# Shaping a nanobody against a glutathione transferase

A binder at this site on glutathione transferase from Mesorhabditis belari faced a mixed surface, with aromatic rings and aliphatic side chains lying among hydroxyls and charges. Covering nonpolar groups is generally favorable, but polar groups that lose their water need new partners.

The target sequence: MPNYKFTYFAVRGKGEFIRQLFALAEVEFEDDRFSLGPSGRASTLDRAKWGELKKTTHFGQLPVLKFDGKQLAQANAIAKFLGAEFGFNGSNAYEAALIDSIGIAYDDLFKACRPFYLSWHGVSEESMDDAYKTSVEPGRDKFFPAISKFLGNSKSGFIVGEKISWIDLLVADHCETFIRYNAHYLDKYPEVKAHMEKVHSIPAIKKWIQTRPDTEI

The starting nanobody (VHH): QVQLQESGGGLVQPGGSLRLSCAASGGTISHSIMSWVRQAPGEGREWVSSIIVIKDETFYADSVKGRFTIARDNVKNTLYLLMDSLKSDDTAVYYCAKGDVIMVRSFTDHWGQGTQVTVSS

Backbone model:
């Protein structure tokens, strides 16, 4: 096994599902958490250290994965690469492509949540509650009908195929973040809530969640 | 695109004071996190202070807390660093930086050209 180093901010964000992929596979890795400083938010980010780290990255962004002298950027690409290596990227080419498509559709939801994340950082006049209602809920209601349909057709309880994949980790982590914020986030999507509970009850994932740093997002 | 121009550096005695300015043009800083960062000779850059402009909320590195004050003038679109009780360790080029949040994936940074502060011991 390569010595994996996974670098992301000290939040869950778009990095936590990849950390969980390592935990699920029971593969050791260096969990490199770039600090946001004492506030845990952008307000105390060490911009000098961030500036230097950013220069080393392919796209000026995190997460990045380093292994065997190589770098791979972009969260979905990292997840697809590790998922294929560890056996969590679907059982055939169609399932792998379907997982990819759902990940791309999730990125639309993630982008729709931008006003909420800006409010969380404190850089918006909009409150988190207003951003949640005006941006997060409509985004949820565009994405999760399709996920509910995948789960309704699923015999395994996983979104694609008979075995867990990285897309299950991504969706479940997203749901945890927003249920923490509003306990009613998934009231309209009971099968999605059940899916999150199933994924987070997997022993390796549950152990990871119990021992990881606790963050709001 | 925003342009940042620092000024107000100079030579000062230990225990003295300086006021640095960072004038922003070509864009508003109202939704940004503005920062002061310094670089001593032969050293890497060191974060000094930040302000969330829209909230007027300020943050300081331990090395300057109680001695430095970050502030802004909304009308002039200008950031300030008021430096009191200066020490020889404060000798550095001081940069103003504008940071914007790109989700939890990245933060953009625009940097000024810097202004030299020299504290002679």
């Amino acid at each position: 096994m390569p010595n994996y180093k996974f670098t992301y901010f000290a939040v869950r964000g778009k990095g936590e599902f990849i950390r969980q992929l390592f935990a699920l596979a029971e593969v050791e890795f260096e969990d490199d958490r770039f600090s946001l400083g004492p506030s845990g938010r952008a307000s105390t980010l060490d911009r000098a250290k961030w500036g230097e780290l950013k220069k080393t990255t392919h796209f000026g962004q995190l997460p990045v994965l380093k292994f065997d002298g190589k770098q791979l950027a972009q969260a979905n690409a990292i997840a697809k690469f590790l998922g294929a290596e560890f056996g969590f990227n679907g059982s055939n080419a169609y399932e792998a492509a379907l997982i990819d498509s759902i990940g791309i559709a999730y990125d639309d939801l993630f982008k729709a949540c931008r006003p909420f994340y800006l409010s969380w950082h404190g850089v918006s006049e909009e409150s988190m509650d207003d951003a949640y209602k005006t941006s997060v809920e409509p985004g949820r209601d565009k994405f999760f009908p399709a996920i509910s349909k995948f789960l309704g057709n699923s015999k395994s309880g996983f979104i694609v195929g008979e075995k867990i994949s990285w897309i299950d980790l991504l969706v479940a982590d997203h749901c945890e973040t927003f249920i923490r914020y509003n306990a009613h986030y998934l009231d309209k999507y009971p099968e999605v809530k059940a899916h999150m509970e199933k994924v987070h009850s997997i022993p390796a994932i549950k152990k990871w969640i119990q021992t990881r740093p606790d963050t709001e997002i | 695109q925003v342009q940042l121009q620092e000024s107000g550096g100079g030579l000062v005695q230990p225990g003295g004071s300086l006021r640095l300015s960072c004038a922003a043009s070509g864009g508003t800083i109202s939704h940004s996190i503005m920062s002061w960062v310094r670089q001593a000779p032969g050293e890497g850059r060191e974060w000094v202070s930040s302000i969330i402009v829209i909230k007027d909320e300020t943050f300081y590195a331990d090395s300057v807390k109680g001695r430095f004050t970050i502030a802004r003038d909304n009308v002039k679109n200008t950031l300030y660093l008021l430096m009191d009780s200066l020490k020889s360790d404060d000798t550095a080029v001081y940069y103003c930086a504008k940071g914007d949040v790109i989700m939890v994936r990245s933060f953009t940074d625009h940097w000024g050209q810097g202004t030299q502060v020299t504290v002679s011991s």

Every structure here was a computer model, and effects on binding were predicted from those models, not measured. Each step was built on and compared with the reference, meaning the best design up to that point. Numbering is sequential along each chain and follows no antibody scheme.

## Step 1: Ile33 to Thr

Swapping Ile33 to Thr in CDR1 was predicted to impair binding severely. The isoleucine had rested against the target's Ala42, Ser43 and Val123. The variant could not be placed reliably on the target, so its contacts were unknown, although a hydroxyl may have suited this largely nonpolar spot poorly.

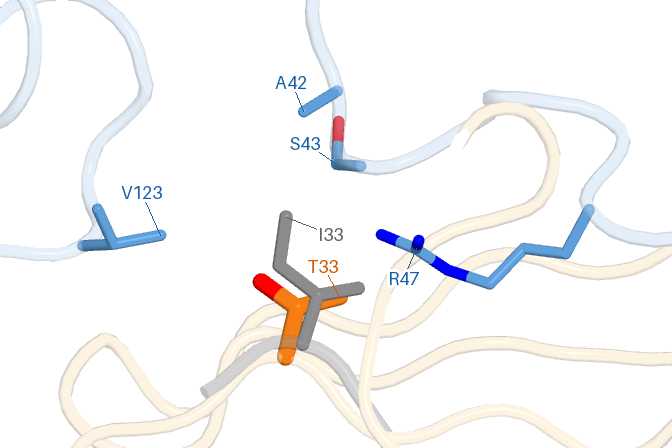
Ile33 to Thr, overlaid on the earlier design's pose, with the old side chain gray, the new one orange, and target residues Ala42, Ser43, Arg47 and Val123 blue. Only one of the repeated predictions is pictured each time, with dashes for its possible hydrogen bonds; the description keeps to bonds found in a majority of the models.

## Step 2: Thr108 to Tyr

With Thr108 changed to Tyr in CDR3, the design ranked far lower. The threonine had only grazed the target's Arg47 and Lys54, and the variant yielded no trustworthy binding geometry. Perhaps the large ring did not fit, or it disturbed the loop's shape.

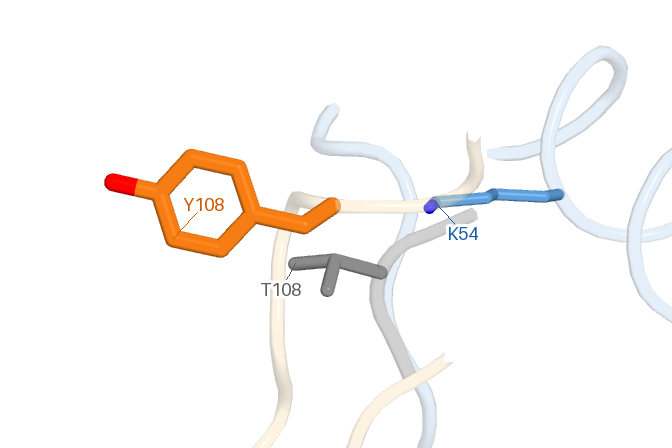
Thr108 to Tyr, shown with the target's Lys54.

## Step 3: Met103 to Gly and Arg105 to Asp

Two CDR3 swaps, Met103 to Gly and Arg105 to Asp, gave much higher predicted affinity, and both entered the reference. Methionine had lain against the target's Phe110, Arg114 and Tyr117, whereas glycine merely brushed Tyr117, Leu118 and His121. Arginine had touched target Gln61 and made a backbone-to-backbone hydrogen bond with Leu62. Aspartate instead sat against target Tyr8 and Phe9, hydrogen bonding to the tyrosine.

The neighbors changed partners too. The backbone bond to target Arg114 passed from binder Val101 to Ile102, and binder Val104 traded its backbone bond with target Tyr8 for one with His121. This step alone could not show which swap was responsible.

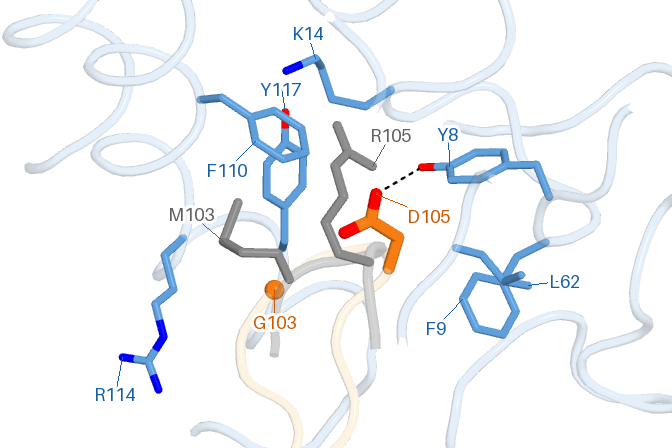
Met103 to Gly and Arg105 to Asp among target residues including Tyr8, Phe9, Phe110, Arg114 and Tyr117.

## Step 4: Asp105 to Pro

The modelled interface deteriorated sharply when Asp105 went to Pro, so aspartate stayed. Proline still met the target's Tyr8 and Phe9 but could not supply the hydrogen bond, and binder Val104 lost its backbone bond to target His121. Contact with the rings was apparently not enough, and proline's rigid backbone may have added to the cost.

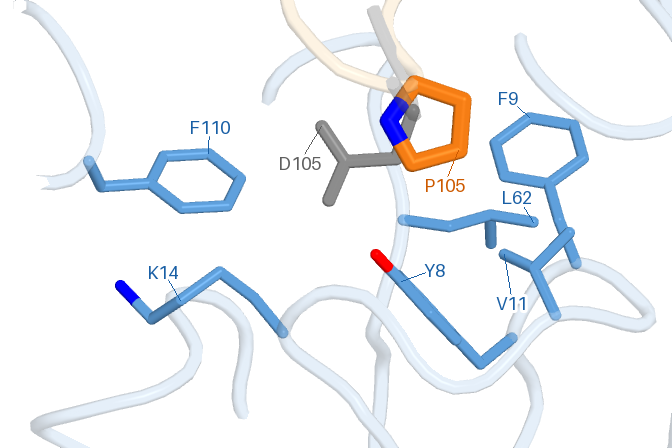
Asp105 to Pro, with target residues including Tyr8 and Phe9.

## Step 5: Ser50 to Leu

Changing Ser50 to Leu in CDR2 left predicted affinity about the same, and the swap was not kept. Serine had scarcely reached target Ser43, while leucine settled against Thr44. Losses elsewhere, including the contacts of binder Ile33 with target Ala42 and binder Phe107 with target His121, may have cancelled any benefit.

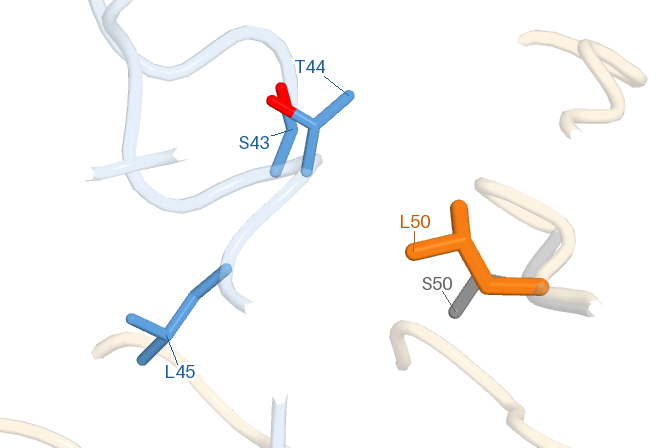
Ser50 to Leu beside the target's Ser43, Thr44 and Leu45.

## Step 6: Ile33 to Val

Ile33 to Val ranked about level with the reference, which kept its isoleucine. Valine retained the contact with target Ser43 but gave up Ala42 and Val123. Since valine and threonine are similar in size, polarity looked a likelier cause of the first step's result than lost bulk, though the two were tried in different backgrounds.

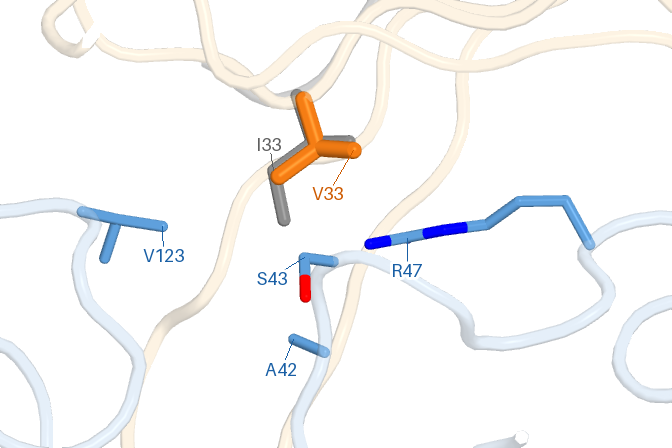
Ile33 to Val near the target's Ala42, Ser43, Arg47 and Val123.

## Step 7: Gly103 to Met

Returning Gly103 to Met was predicted to improve binding, and this became the reference. Where glycine had offered almost nothing, the flexible, nonpolar side chain lay against the target's Phe110, Lys111, Arg114 and Tyr117. Binder Val104 also picked up target Trp120. The design now differed from the start only by Asp105, which tied the large gain in step 3 to that swap.

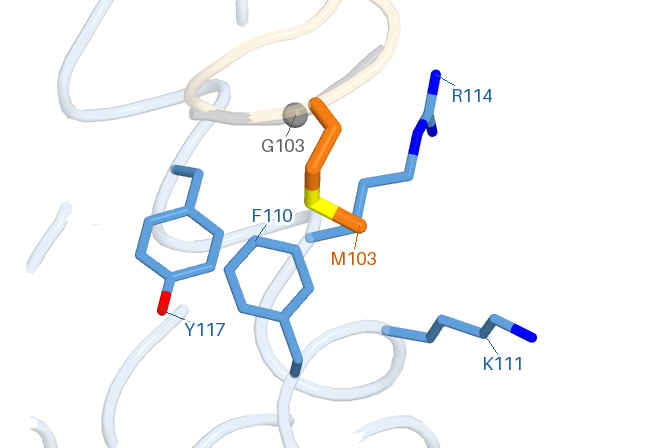
Gly103 to Met with the target's Phe110, Lys111, Arg114 and Tyr117.

## Step 8: Ile54 to Leu

After the CDR2 swap of Ile54 to Leu, the nanobody was predicted to bind more tightly, and leucine was carried forward. It kept isoleucine's contacts with target Val123 and Glu125 and added Ser124, while binder Phe59 reached target Ser39. The two side chains are isomers, so the gain probably came from a shape that followed this target loop better.

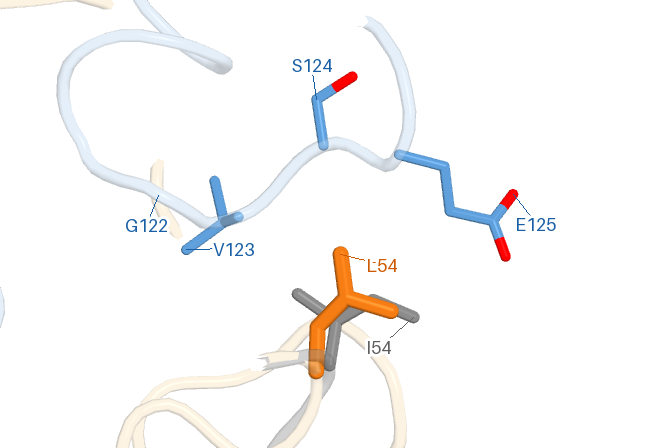
Ile54 to Leu along the target's Gly122, Val123, Ser124 and Glu125.

## Step 9: Gly99 to Leu

Gly99 to Leu in CDR3 made little difference to predicted binding, and the reference stood. Leucine leaned on target Arg47, which glycine had hardly reached. However, binder Ser50 lost a hydrogen bond to the backbone of target Ser43, and binder Trp47 and Phe59 lost touch with target Thr44 and Ser39, respectively. The trade appeared roughly even.

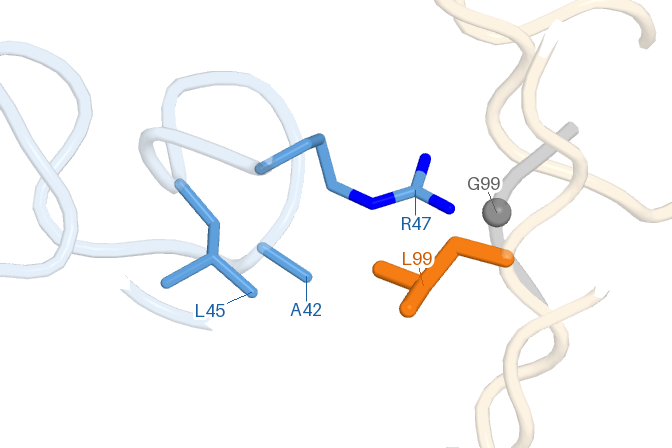
Gly99 to Leu near the target's Ala42, Leu45 and Arg47.

## Step 10: Leu54 to Met and Val101 to Leu

Predicted affinity was far lower with Leu54 to Met in CDR2 plus Val101 to Leu in CDR3, and neither was kept. Methionine touched the same target residues as the leucine it replaced. Leu101 kept valine's contacts with target Leu118, His121 and Val123, adding Ala42 and a backbone bond to Arg114.

Those local contacts did not explain the drop. Binder Phe107 did lose target Leu36 and His121, hinting at a displaced CDR3, but neither swap could be blamed individually.

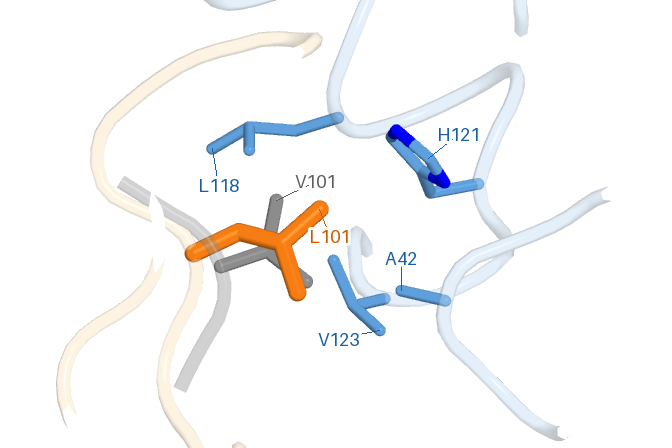
Val101 to Leu among the target's Ala42, Leu118, His121 and Val123.

## Step 11: Ile52 to Asn and Gly99 to Leu

When Ile52 to Asn in CDR2 was combined with Gly99 to Leu, the modelled interface improved, and both joined the reference. Isoleucine had simply rested on target Ser43. Asparagine hydrogen bonded to that serine and to the backbone of target Gly122, while Leu99 met target Leu45 and Arg47.

The contacts lost in step 9 were lost again. Because Leu99 alone had been neutral on the same reference, the amide's new bonds were the likely source of the gain, although they may have needed the leucine alongside.

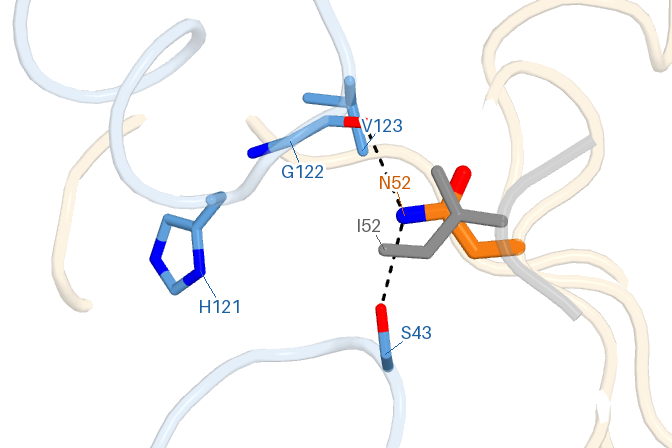
Ile52 to Asn with the target's Ser43, His121, Gly122 and Val123.

## Step 12: Met103 to Gly

In this background, Met103 to Gly left the ranking essentially unchanged, and methionine remained. Glycine gave up the contacts with target Phe110, Lys111, Arg114 and Tyr117 but formed a backbone hydrogen bond to His121. That bond may have compensated. Set beside step 7, this suggested that methionine's advantage depended on the rest of the design.

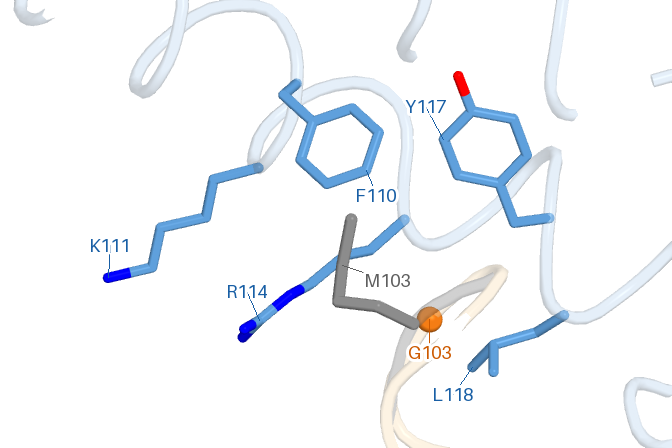
Met103 to Gly near the target's Phe110, Lys111, Arg114, Tyr117 and Leu118.

## Step 13: Leu54 to Val

Shortening Leu54 to Val was predicted to have little effect on binding, and the reference kept leucine. Valine held on to target Val123 but no longer reached Ser124 or Glu125. Binder His31 gained a hydrogen bond to that glutamate, possibly making up the difference.

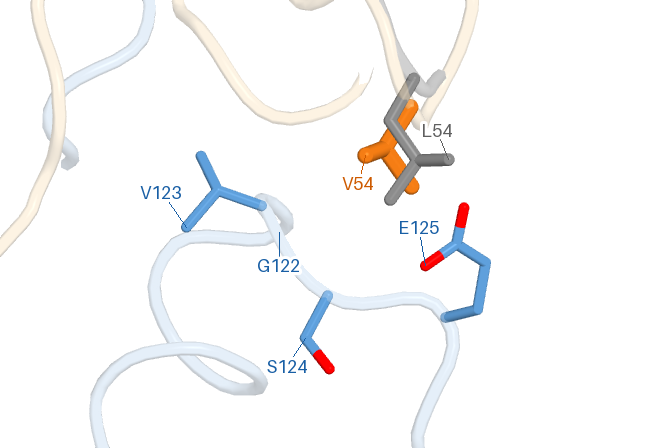
Leu54 to Val beside the target's Gly122, Val123, Ser124 and Glu125.

## Step 14: Val101 to Ile and Asp105 to Pro

The variant carrying Val101 to Ile and Asp105 to Pro was predicted to bind much more weakly and was set aside. Isoleucine kept valine's partners and added a backbone bond to target Arg114. Proline again lacked the hydrogen bond to target Tyr8, and binder Val104 again lost its bond to target His121. The resemblance to step 4 made proline the main suspect, without clearing isoleucine.

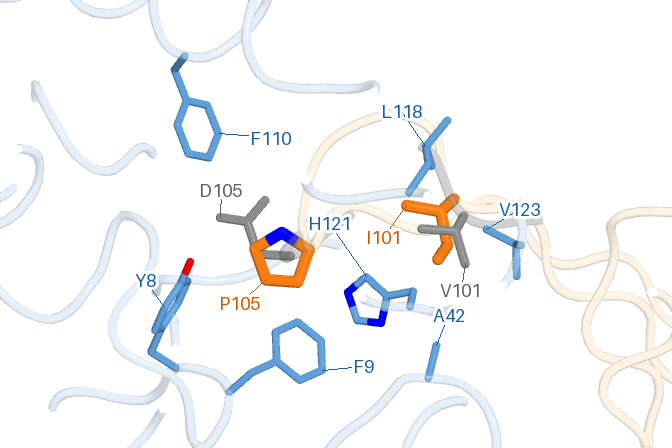
Val101 to Ile and Asp105 to Pro, with target residues including Tyr8, Phe9, Leu118 and His121.

## Step 15: Leu54 to Lys and Lys98 to Asn

Together, Leu54 to Lys and Lys98 to Asn ranked lower, leaving the reference unchanged. The new lysine formed a salt bridge with target Glu125 but gave up Val123 and Ser124. In CDR3, Asn98 made a backbone hydrogen bond to target Arg47, which the old lysine had only skimmed. Salt bridges exposed to water often contribute little, so this one may not have repaid the lost packing, but the two swaps were not tested separately.

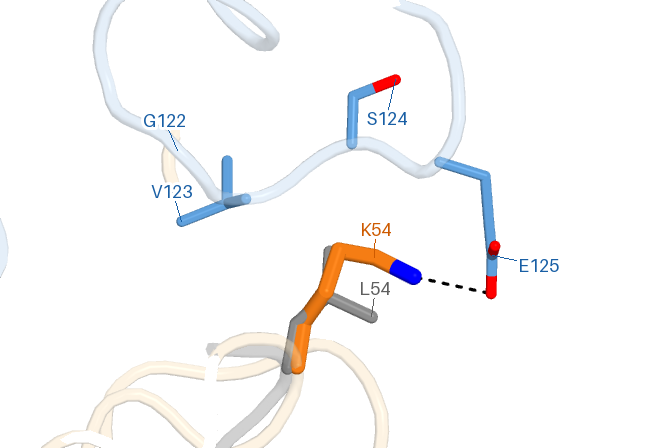
Leu54 to Lys alongside the target's Gly122, Val123, Ser124 and Glu125.

## The resulting design and what the predictions favored

The best design was the one from step 11. It carried Ile52 to Asn, Ile54 to Leu, Gly99 to Leu and Arg105 to Asp, ranked far higher than the start, and had a confidently modelled interface.

Its sequence: QVQLQESGGGLVQPGGSLRLSCAASGGTISHSIMSWVRQAPGEGREWVSSINVLKDETFYADSVKGRFTIARDNVKNTLYLLMDSLKSDDTAVYYCAKLDVIMVDSFTDHWGQGTQVTVSS

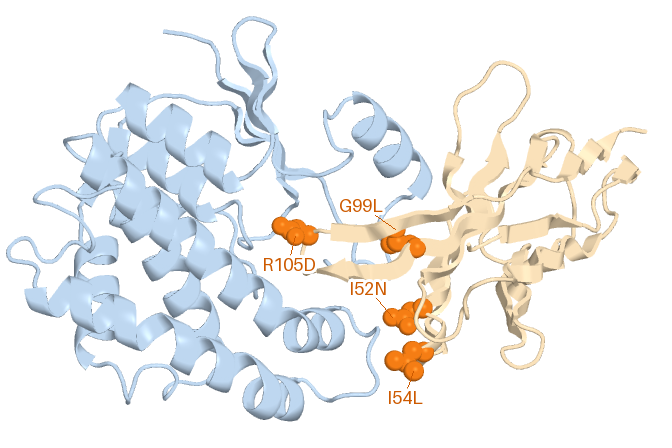
The whole final complex, with the target pale blue, the binder pale orange and the side chains that differ from the start as orange spheres.

CDR3 carried most of the modelled interface. The predictions most clearly favored aspartate at binder position 105, hydrogen bonded to target Tyr8. Around it, the binder's nonpolar Val101, Met103, Val104 and Phe107 covered a ring-rich target surface that included Phe9, Phe110, Tyr117 and His121, while binder Asp109 paired with target Arg47 and Lys54. Of these, positions 104, 107 and 109 were never varied. Methionine at 103 matched or beat glycine, and position 99 accepted glycine or leucine.

Elsewhere on the binder, the predictions favored a branched nonpolar residue at 33, a hydrogen-bonding amide at 52, and leucine or valine at 54. They weighed against proline at 105, threonine at 33 and tyrosine at 108. Larger residues at 101, methionine or lysine at 54, and asparagine at 98 also called for caution, though each appeared only in a paired swap.